Mutating a nanobody against a Cytophagaceae Rieske (2Fe-2S) protein

Target, a Rieske (2Fe-2S) protein from Cytophagaceae, or possibly one domain of it: MDRQEFLKTCGMACIAGLGVASLLQSCTSSQYVTKSEIEGEYLKVLLTEFSANKKYVLVRAEQLNFPIYLYQVTPTEYSAVWMECTHQGAELSAHGEVLTCPAHGSEFDKTGQVMQGPAQSNLRKFKTKTDSQYVLIHLS

Starting nanobody, numbered sequentially rather than by an antibody scheme: DVQLVESGGGLVQPGGSLRLSCAASESILAFFPMAWYRQGPGEQRELVAVIKSRDSTKYADSVKGRFTISRDNAKNMVYLLMSNLRPEDTAVYYCNRYSSGPWGQGTQVTVSS

The two are predicted to dock like this:
């Protein structure tokens, strides 16, 4: 698929009438890491997943029950939040730096803080650290 | 490494009940689906029940309505409540991550008069 076809597909979702969800799915599929692994209690994500133009990724390694929203605050500081809505447990969607619940419209920021109800509690957060190759998310 | 220890099996009469327990050594399992499997004499291991969350469970047709899987993430426990037991439920029961090994020793359930 050449660059022209890809850009037209993403840009023309509303015109086609069929493909809004498909185009959104196609455009948002680049948010998911393709390589991650769990070692002990740590989920490992390559530092090369991030760049100047890619400040967050979604991680769902090894059939995790929900994705993890992993945001790069600095090259050595990361925020990792569990994408289970604190209202009633629906899986969240990520739209840039806002996480939205499709069930009842709760919204959370990039660090899991509640911005809009009905959810009243912040998202579960994980501790993180880095080494020379990875961000390490402590699943606890 | 993560260890899973099954318990609660025993000898029970047809129509009786048992609750099986699965103790996990590490809390990491709270983030994954968990399952009960069973293996009867001379049979292959079969899936009995899966739990992702309180509201996300699946059951084999042969046990639906009679068995209930549950989990307590604070205690690192997964349970299987078995009711209205039948002789064909006789098996060694194992818990594990859904679609994964390695397997523990399991717990024997024997249903006979």
């Amino acid at each position: 698929m050449d660059r022209q076809e890809f850009l037209k597909t993403c840009g023309m979702a509303c015109i086609a009438g069929l493909g809004v969800a498909s185009l959104l799915q196609s455009c948002t599929s680049s948010q998911y890491v393709t390589k991650s692994e769990i070692e002990g209690e740590y989920l490992k994500v390559l530092l090369t997943e991030f760049s100047a133009n890619k400040k967050y990724v979604l991680v769902r390694a090894e059939q995790l029950n929900f994705p993890i929203y992993l945001y790069q605050v600095t090259p050595t500081e990361y925020s990792a939040v569990w994408m289970e809505c604190t209202h009633q447990g629906a899986e969240l969607s990520a739209h840039g730096e806002v996480l939205t619940c499709p069930a009842h419209g709760s919204e959370f920021d990039k660090t899991g803080q509640v911005m809009q109800g009905p959810a009243q509690s912040n998202l579960r957060k994980f501790k993180t650290k880095t080494d020379s190759q990875y961000v390490l998310i402590h699943l606890s | 490494d993560v260890q899973l220890v099954e318990s609660g099996g025993g000898l029970v009469q047809p129509g009786g009940s048992l609750r099986l327990s699965c103790a996990a050594s590490e809390s990491i399992l709270a983030f994954f689906p968990m399952a009960w499997y069973r293996q009867g004499p001379g049979e292959q291991r079969e899936l009995v029940a899966v739990i992702k969350s309180r509201d996300s469970t699946k059951y084999a047709d042969s046990v639906k309505g009679r068995f209930t899987i549950s989990r307590d993430n604070a205690k690192n426990m997964v349970y299987l409540l078995m009711s209205n037991l039948r002789p064909e439920d006789t098996a060694v029961y194992y818990c594990n991550r859904y679609s994964s090994g390695p397997w523990g020793q399991g717990t024997q359930v024997t249903v006979s008069s």

All structures and binding outcomes here are computed predictions, and none comes from an assay.

1. In the variant taking the nanobody's CDR1 residue Phe31 to Ile, predicted recognition of the target is about equal to that of the parent sequence, here the starting design. Phe31 rests against target Trp82, Arg124, Phe126, Leu139 and Ser140, while its backbone hydrogen bonds to target Asn65. Ile keeps all of this except Leu139, which the binder's Phe32 picks up as the pose shifts. A branched aliphatic side chain seems able to replace the ring on this largely hydrophobic patch, but the mutation is not carried forward.

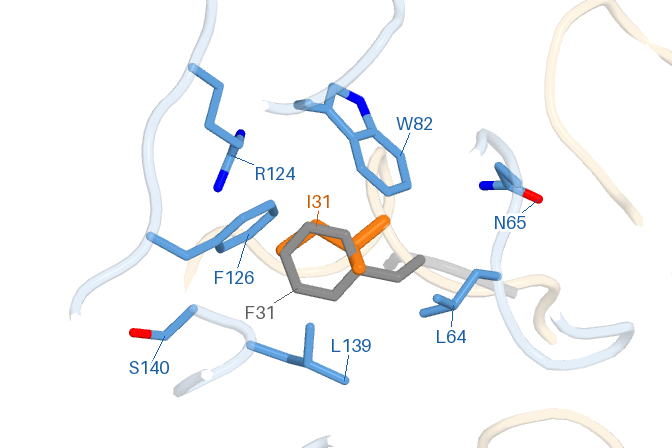
Phe31 to Ile near target Asn65, Trp82, Phe126 and Leu139, with the old side chain gray, the new one orange and target residues blue. Each close-up shows one of several predicted models, with close polar atoms joined by dashes; only those that persist from model to model count as bonds in the text.

2. Under Phe31 to His plus Lys52 to Asn in CDR2, predicted binding is impaired. The variant has no reliable pose, so its contacts can't be read. His may be too polar for the patch around target Trp82, or the change at 52 may disturb that residue's backbone hydrogen bond to target Asn65. The effects can't be separated, and both mutations are dropped.

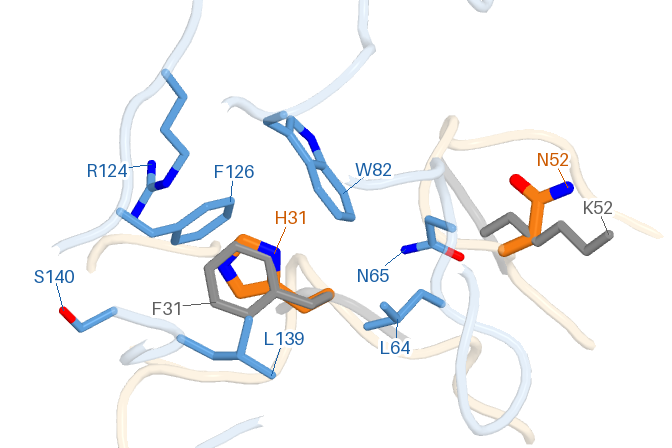
Phe31 to His and Lys52 to Asn, overlaid on the parent's pose near target Asn65, Trp82 and Phe126.

3. By the model's reckoning, the variant with Pro33 to Gln in CDR1 and Ser99 to Thr in CDR3 is about as good a binder as the parent sequence. Pro33 only grazes the target, whereas Gln hydrogen bonds to target Glu62, Gln63 and Asn65. Thr99 stays as marginal as Ser was. The new bonds bring no clear gain, perhaps because taking a polar amide out of water has a cost of its own. The parent stays.

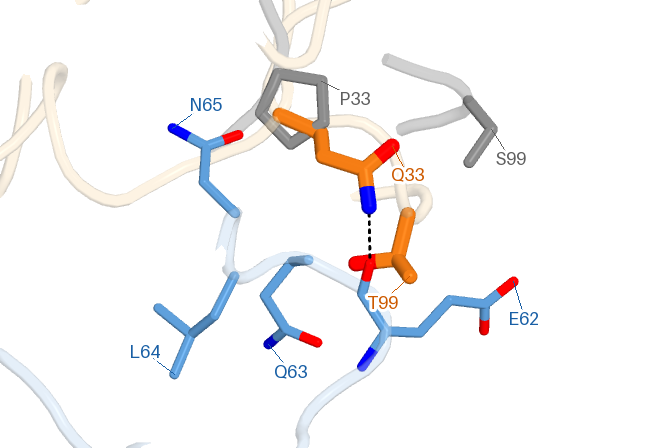
Pro33 to Gln and Ser99 to Thr beside target Glu62, Gln63, Leu64 and Asn65.

4. In the Phe32 to Tyr variant, modelled recognition is poorer than in the parent sequence. This CDR1 ring lies against target Ile38, Glu62 and Leu64, and with Tyr the nanobody can't be placed with confidence. Since the only addition is a hydroxyl, the site probably lacks either the room or a hydrogen bond partner for it. Phe32 is kept.

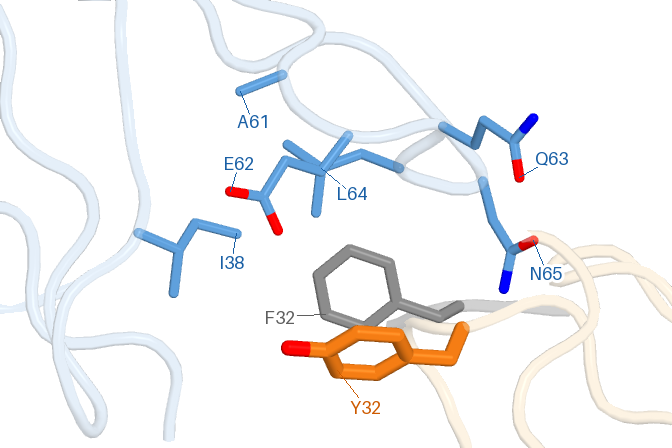
Phe32 to Tyr, overlaid on the parent's pose near target Ile38, Glu62 and Leu64.

5. With Phe31 to Met and Phe32 to Ile, binding is predicted to be impaired. Both rings leave their hydrophobic sites at once, and no dependable pose emerges. Variant 1 shows that position 31 can do without a ring, which casts suspicion on Ile32, though Met31 is not tested alone. Neither is adopted.

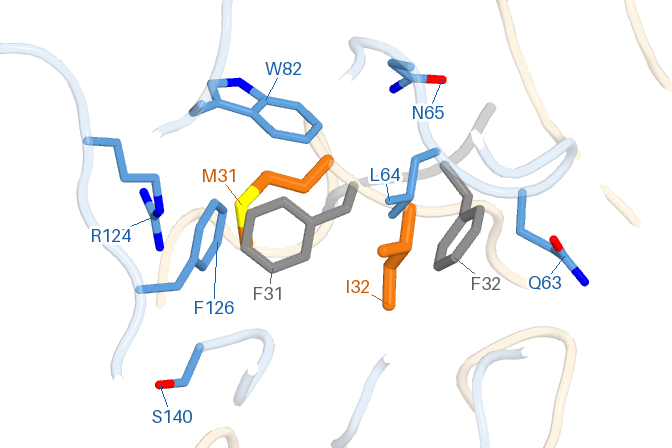
Phe31 to Met and Phe32 to Ile with target Leu64, Asn65, Trp82 and Phe126.

6. The variant combining Pro33 to Ile with Ser53 to Ala in CDR2 is, by the model's reckoning, a far stronger binder than the parent sequence. Ile33 has the backbone NH that proline lacks, forms a main-chain hydrogen bond with target Gln63, and lies along target Gln63, Leu64 and Asn65. Ser53 had no steady contact, but Ala53 sits against target Asn65 and Phe66 and bonds to Asn65 through its backbone. The pose also shifts, and the binder's Glu26 trades a like-charge approach to target Glu41 for a salt bridge with target Arg124. Gln33 made the same main-chain bond without benefit, so nonpolar packing is the likelier explanation, although neither mutation can be credited alone. This becomes the parent sequence.

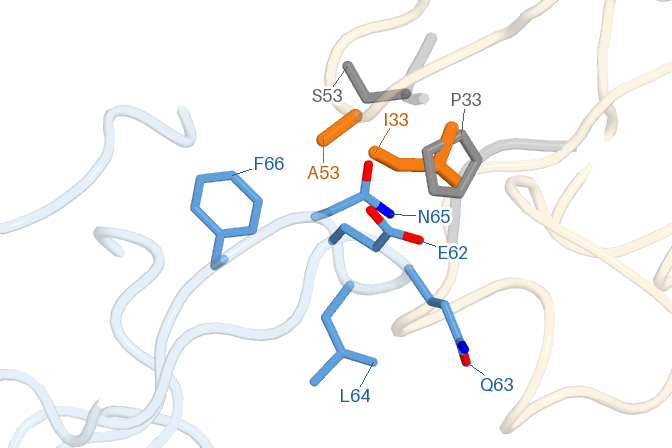
Pro33 to Ile and Ser53 to Ala along target Glu62 through Phe66.

7. In the variant with Ile33 to Pro and Arg54 to Gly in CDR2, predicted recognition is far poorer than in the parent sequence. The model finds no convincing placement. Proline presumably gives up Ile33's hold on the target loop, while Gly removes the side chain that hydrogen bonds to the backbone of target Gln88 and may loosen CDR2. Both are discarded.

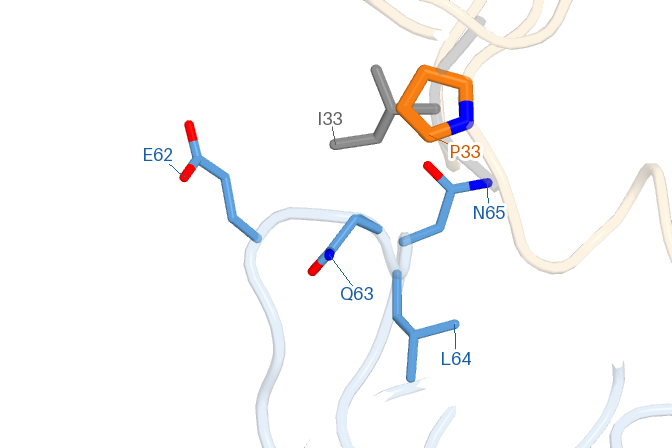
Ile33 to Pro beside target Glu62, Gln63, Leu64 and Asn65.

8. Under Ala30 to Arg and Ile33 to Leu, both in CDR1, computed binding is impaired. Ala30 only brushes the target. Arg30 gains a backbone hydrogen bond to target Asn65 but puts its positive charge near target Arg124. Leu33 keeps the main-chain bond to target Gln63 yet no longer packs against that residue. The binder also loses Glu26's salt bridge and Phe32's contact with target Leu139. Charge repulsion or leucine's different branching could be responsible, and the parent is unchanged.

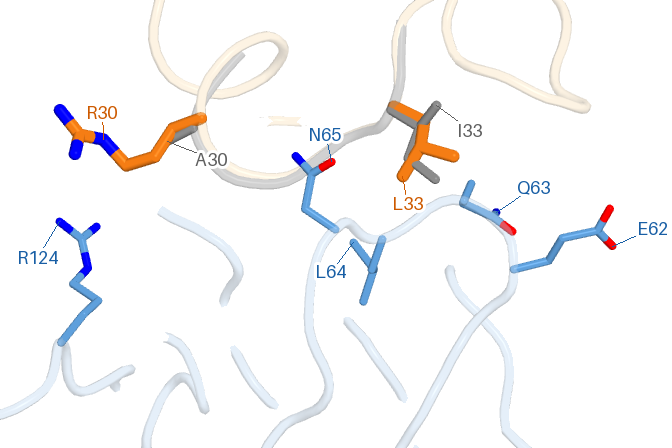
Ala30 to Arg and Ile33 to Leu with target Gln63, Leu64, Asn65 and Arg124.

9. The model rates the Ala30 to Leu, Phe31 to Trp variant a weaker binder than the parent sequence. Leu30 remains peripheral, and Trp31 reaches the same target residues as Phe did, while the salt bridge from binder Glu26 to target Arg124 disappears. The added bulk finds no new partners and may strain the fit, so neither mutation goes forward.

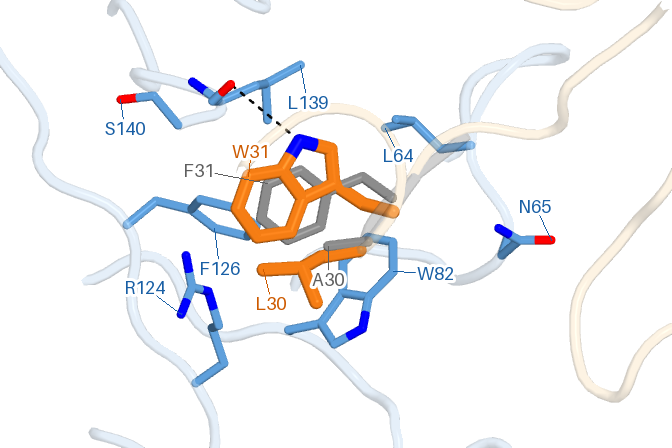
Ala30 to Leu and Phe31 to Trp near target Trp82, Arg124 and Phe126.

10. In the variant with Phe31 to Ile and Ser99 to Leu, predicted recognition is improved over the parent sequence. Ser99 hardly reached the target, whereas Leu99 leans on target Glu62, plausibly on the nonpolar stem of its side chain. Ile31 again holds its patch apart from target Leu139. The binder's Ala30 gains a backbone bond to target Asn65, though Glu26 loses its salt bridge. Ile31 was neutral in variant 1, which points toward Leu99, but that was a different background. Both mutations enter the parent sequence.

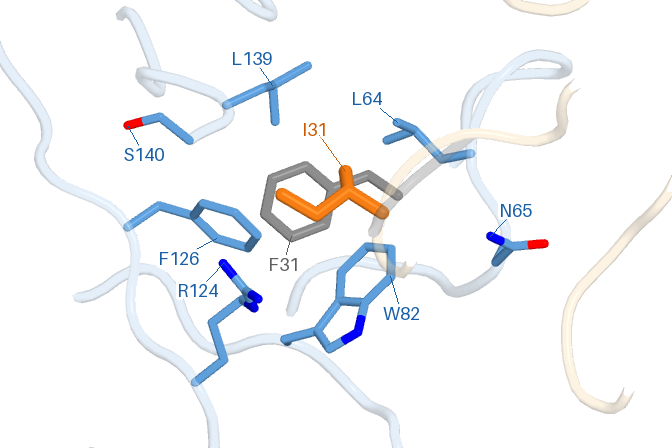
Phe31 to Ile among target Asn65, Trp82, Arg124, Phe126 and Ser140.

11. With Ile31 to Val and Ala53 to Arg, binding is expected to be impaired. The shorter Val loses target Ser140. Arg53 keeps the contacts with target Asn65 and Phe66 and adds a salt bridge to target Glu91, but it also approaches target Arg60. Reduced packing, repulsion or both apparently outweigh the new polar contacts, and the parent stands.

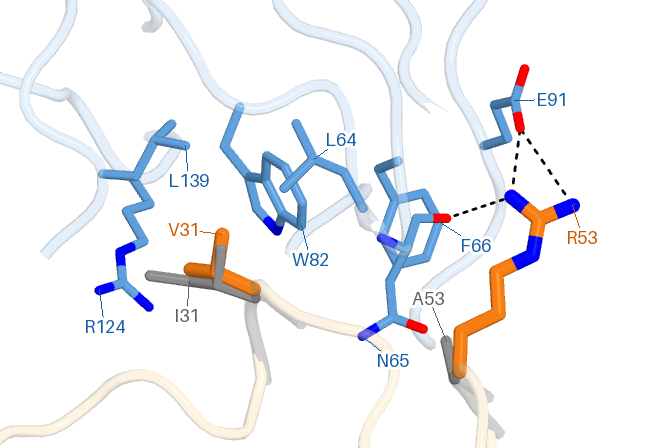
Ile31 to Val and Ala53 to Arg with target Asn65, Phe66, Trp82 and Glu91.

12. By the model's reckoning, the Ile31 to Val, Leu99 to Phe variant is a weaker binder than the parent sequence. Phe99 meets target Glu62 as Leu did, but Val31 loses target Arg124 and Ser140, and binder Glu26 is again near the like charge of target Glu41. Val is common to this setback and the previous one, suggesting that it is too small for the patch. The variant is set aside.

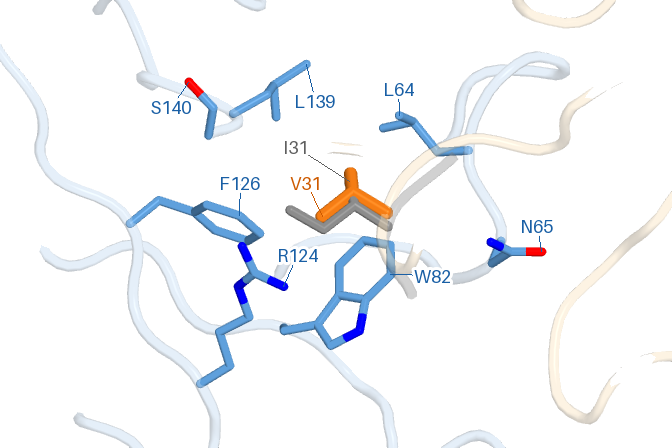
Ile31 to Val near target Trp82, Arg124, Phe126 and Ser140.

13. In the variant with Ala53 to Val and Leu99 to Phe, computed recognition roughly equals that of the parent sequence. Val53 has the same partners as Ala, and Phe99 covers target Gln63 as well as Glu62. Binder Glu26 regains its salt bridge, among other added contacts, without a clear benefit. Phe99 is tolerated here, which strengthens the case against Val31 in variant 12. The parent is retained.

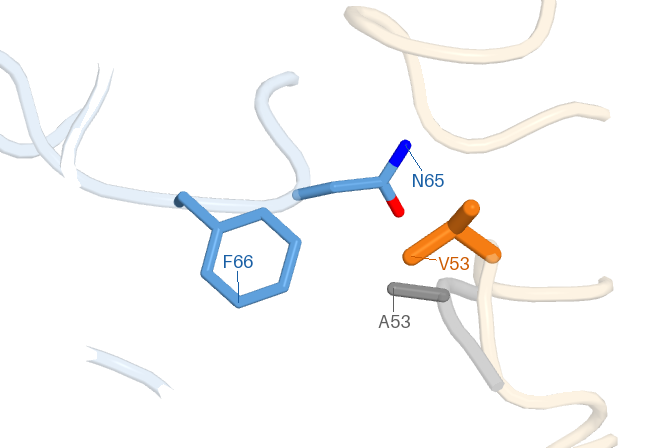
Ala53 to Val beside target Asn65 and Phe66.

14. Under Leu29 to Glu in CDR1 and Lys52 to Ile in CDR2, predicted binding is severely impaired. Both original residues only skim target Asn65, and the variant gives no trustworthy pose, so the contacts don't explain the loss. One possibility is that these residues support the shape of the binding loops. Neither mutation is kept.

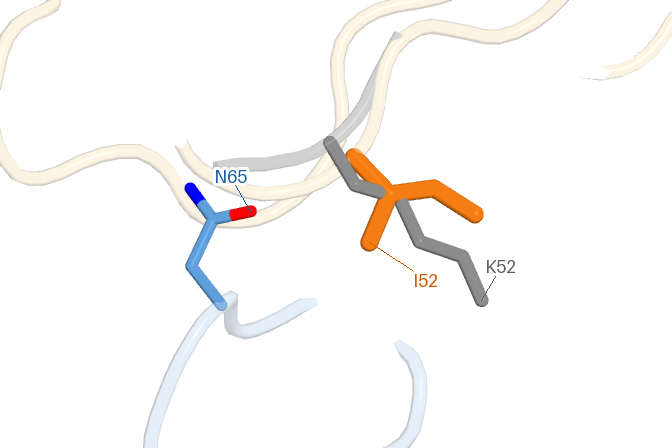
Lys52 to Ile, overlaid on the parent's pose next to target Asn65.

15. The model makes the Ala30 to Arg variant a stronger binder than the parent sequence. Position 30 keeps its backbone bond to target Asn65, and the gains appear nearby: binder Glu26 pairs with target Arg124, binder Ser27 meets target Ser140, and binder Ile31 reaches target Leu139. Arg30 therefore seems to act indirectly, by adjusting how CDR1 sits. Its close approach to target Arg124 in variant 8 is absent, so its effect probably depends on the surrounding sequence, which then had Phe31, Leu33 and Ser99. The mutation is carried forward.

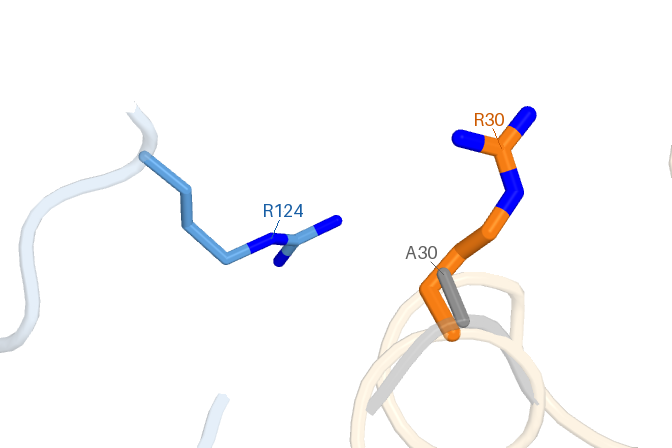
Ala30 to Arg with target Arg124.

The best design overall is variant 15, which carries Ala30 to Arg, Phe31 to Ile, Pro33 to Ile, Ser53 to Ala and Ser99 to Leu. It is predicted to bind far better than the start, with a confidently modelled interface.

Final nanobody: DVQLVESGGGLVQPGGSLRLSCAASESILRIFIMAWYRQGPGEQRELVAVIKARDSTKYADSVKGRFTISRDNAKNMVYLLMSNLRPEDTAVYYCNRYLSGPWGQGTQVTVSS

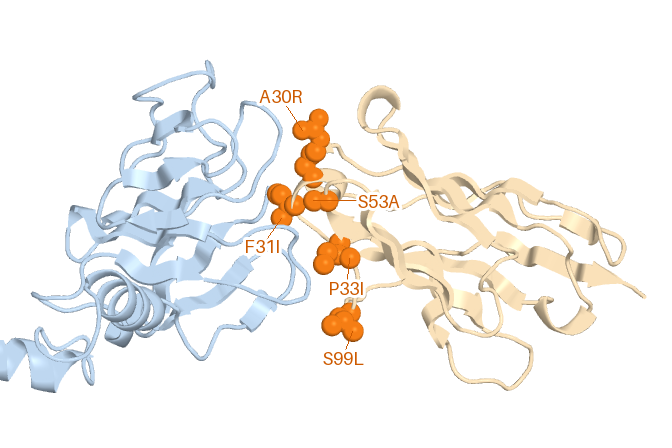
The final complex, with the target pale blue, the binder pale orange and the side chains that differ from the start as orange spheres.

For this target, the predictions favor a binder that hydrogen bonds through its backbone to the target's Glu62 to Phe66 loop, especially Asn65, and surrounds those bonds with nonpolar side chains. CDR1 carries most of the interface. Binder position 31 suits Ile or Phe against target Trp82 and Phe126, position 32 suits Phe against target Leu64, and position 33 does best with Ile. The favored designs also have a small nonpolar residue at 53 (Ala or Val) and a larger one at 99 (Leu or Phe). Arg30 helps in a setting that keeps it clear of target Arg124.

The predictions disfavor Tyr at binder position 32 and probably Val at 31. On evidence from paired mutations only, they also argue against His, Met or Trp at 31, Ile at 32, Pro or Leu at 33, Arg at 53, and the replacements tried for Leu29, Lys52 and Arg54. Extra hydrogen bonds or salt bridges do not reliably improve predicted binding, and side chains of the right size and shape appear to matter more.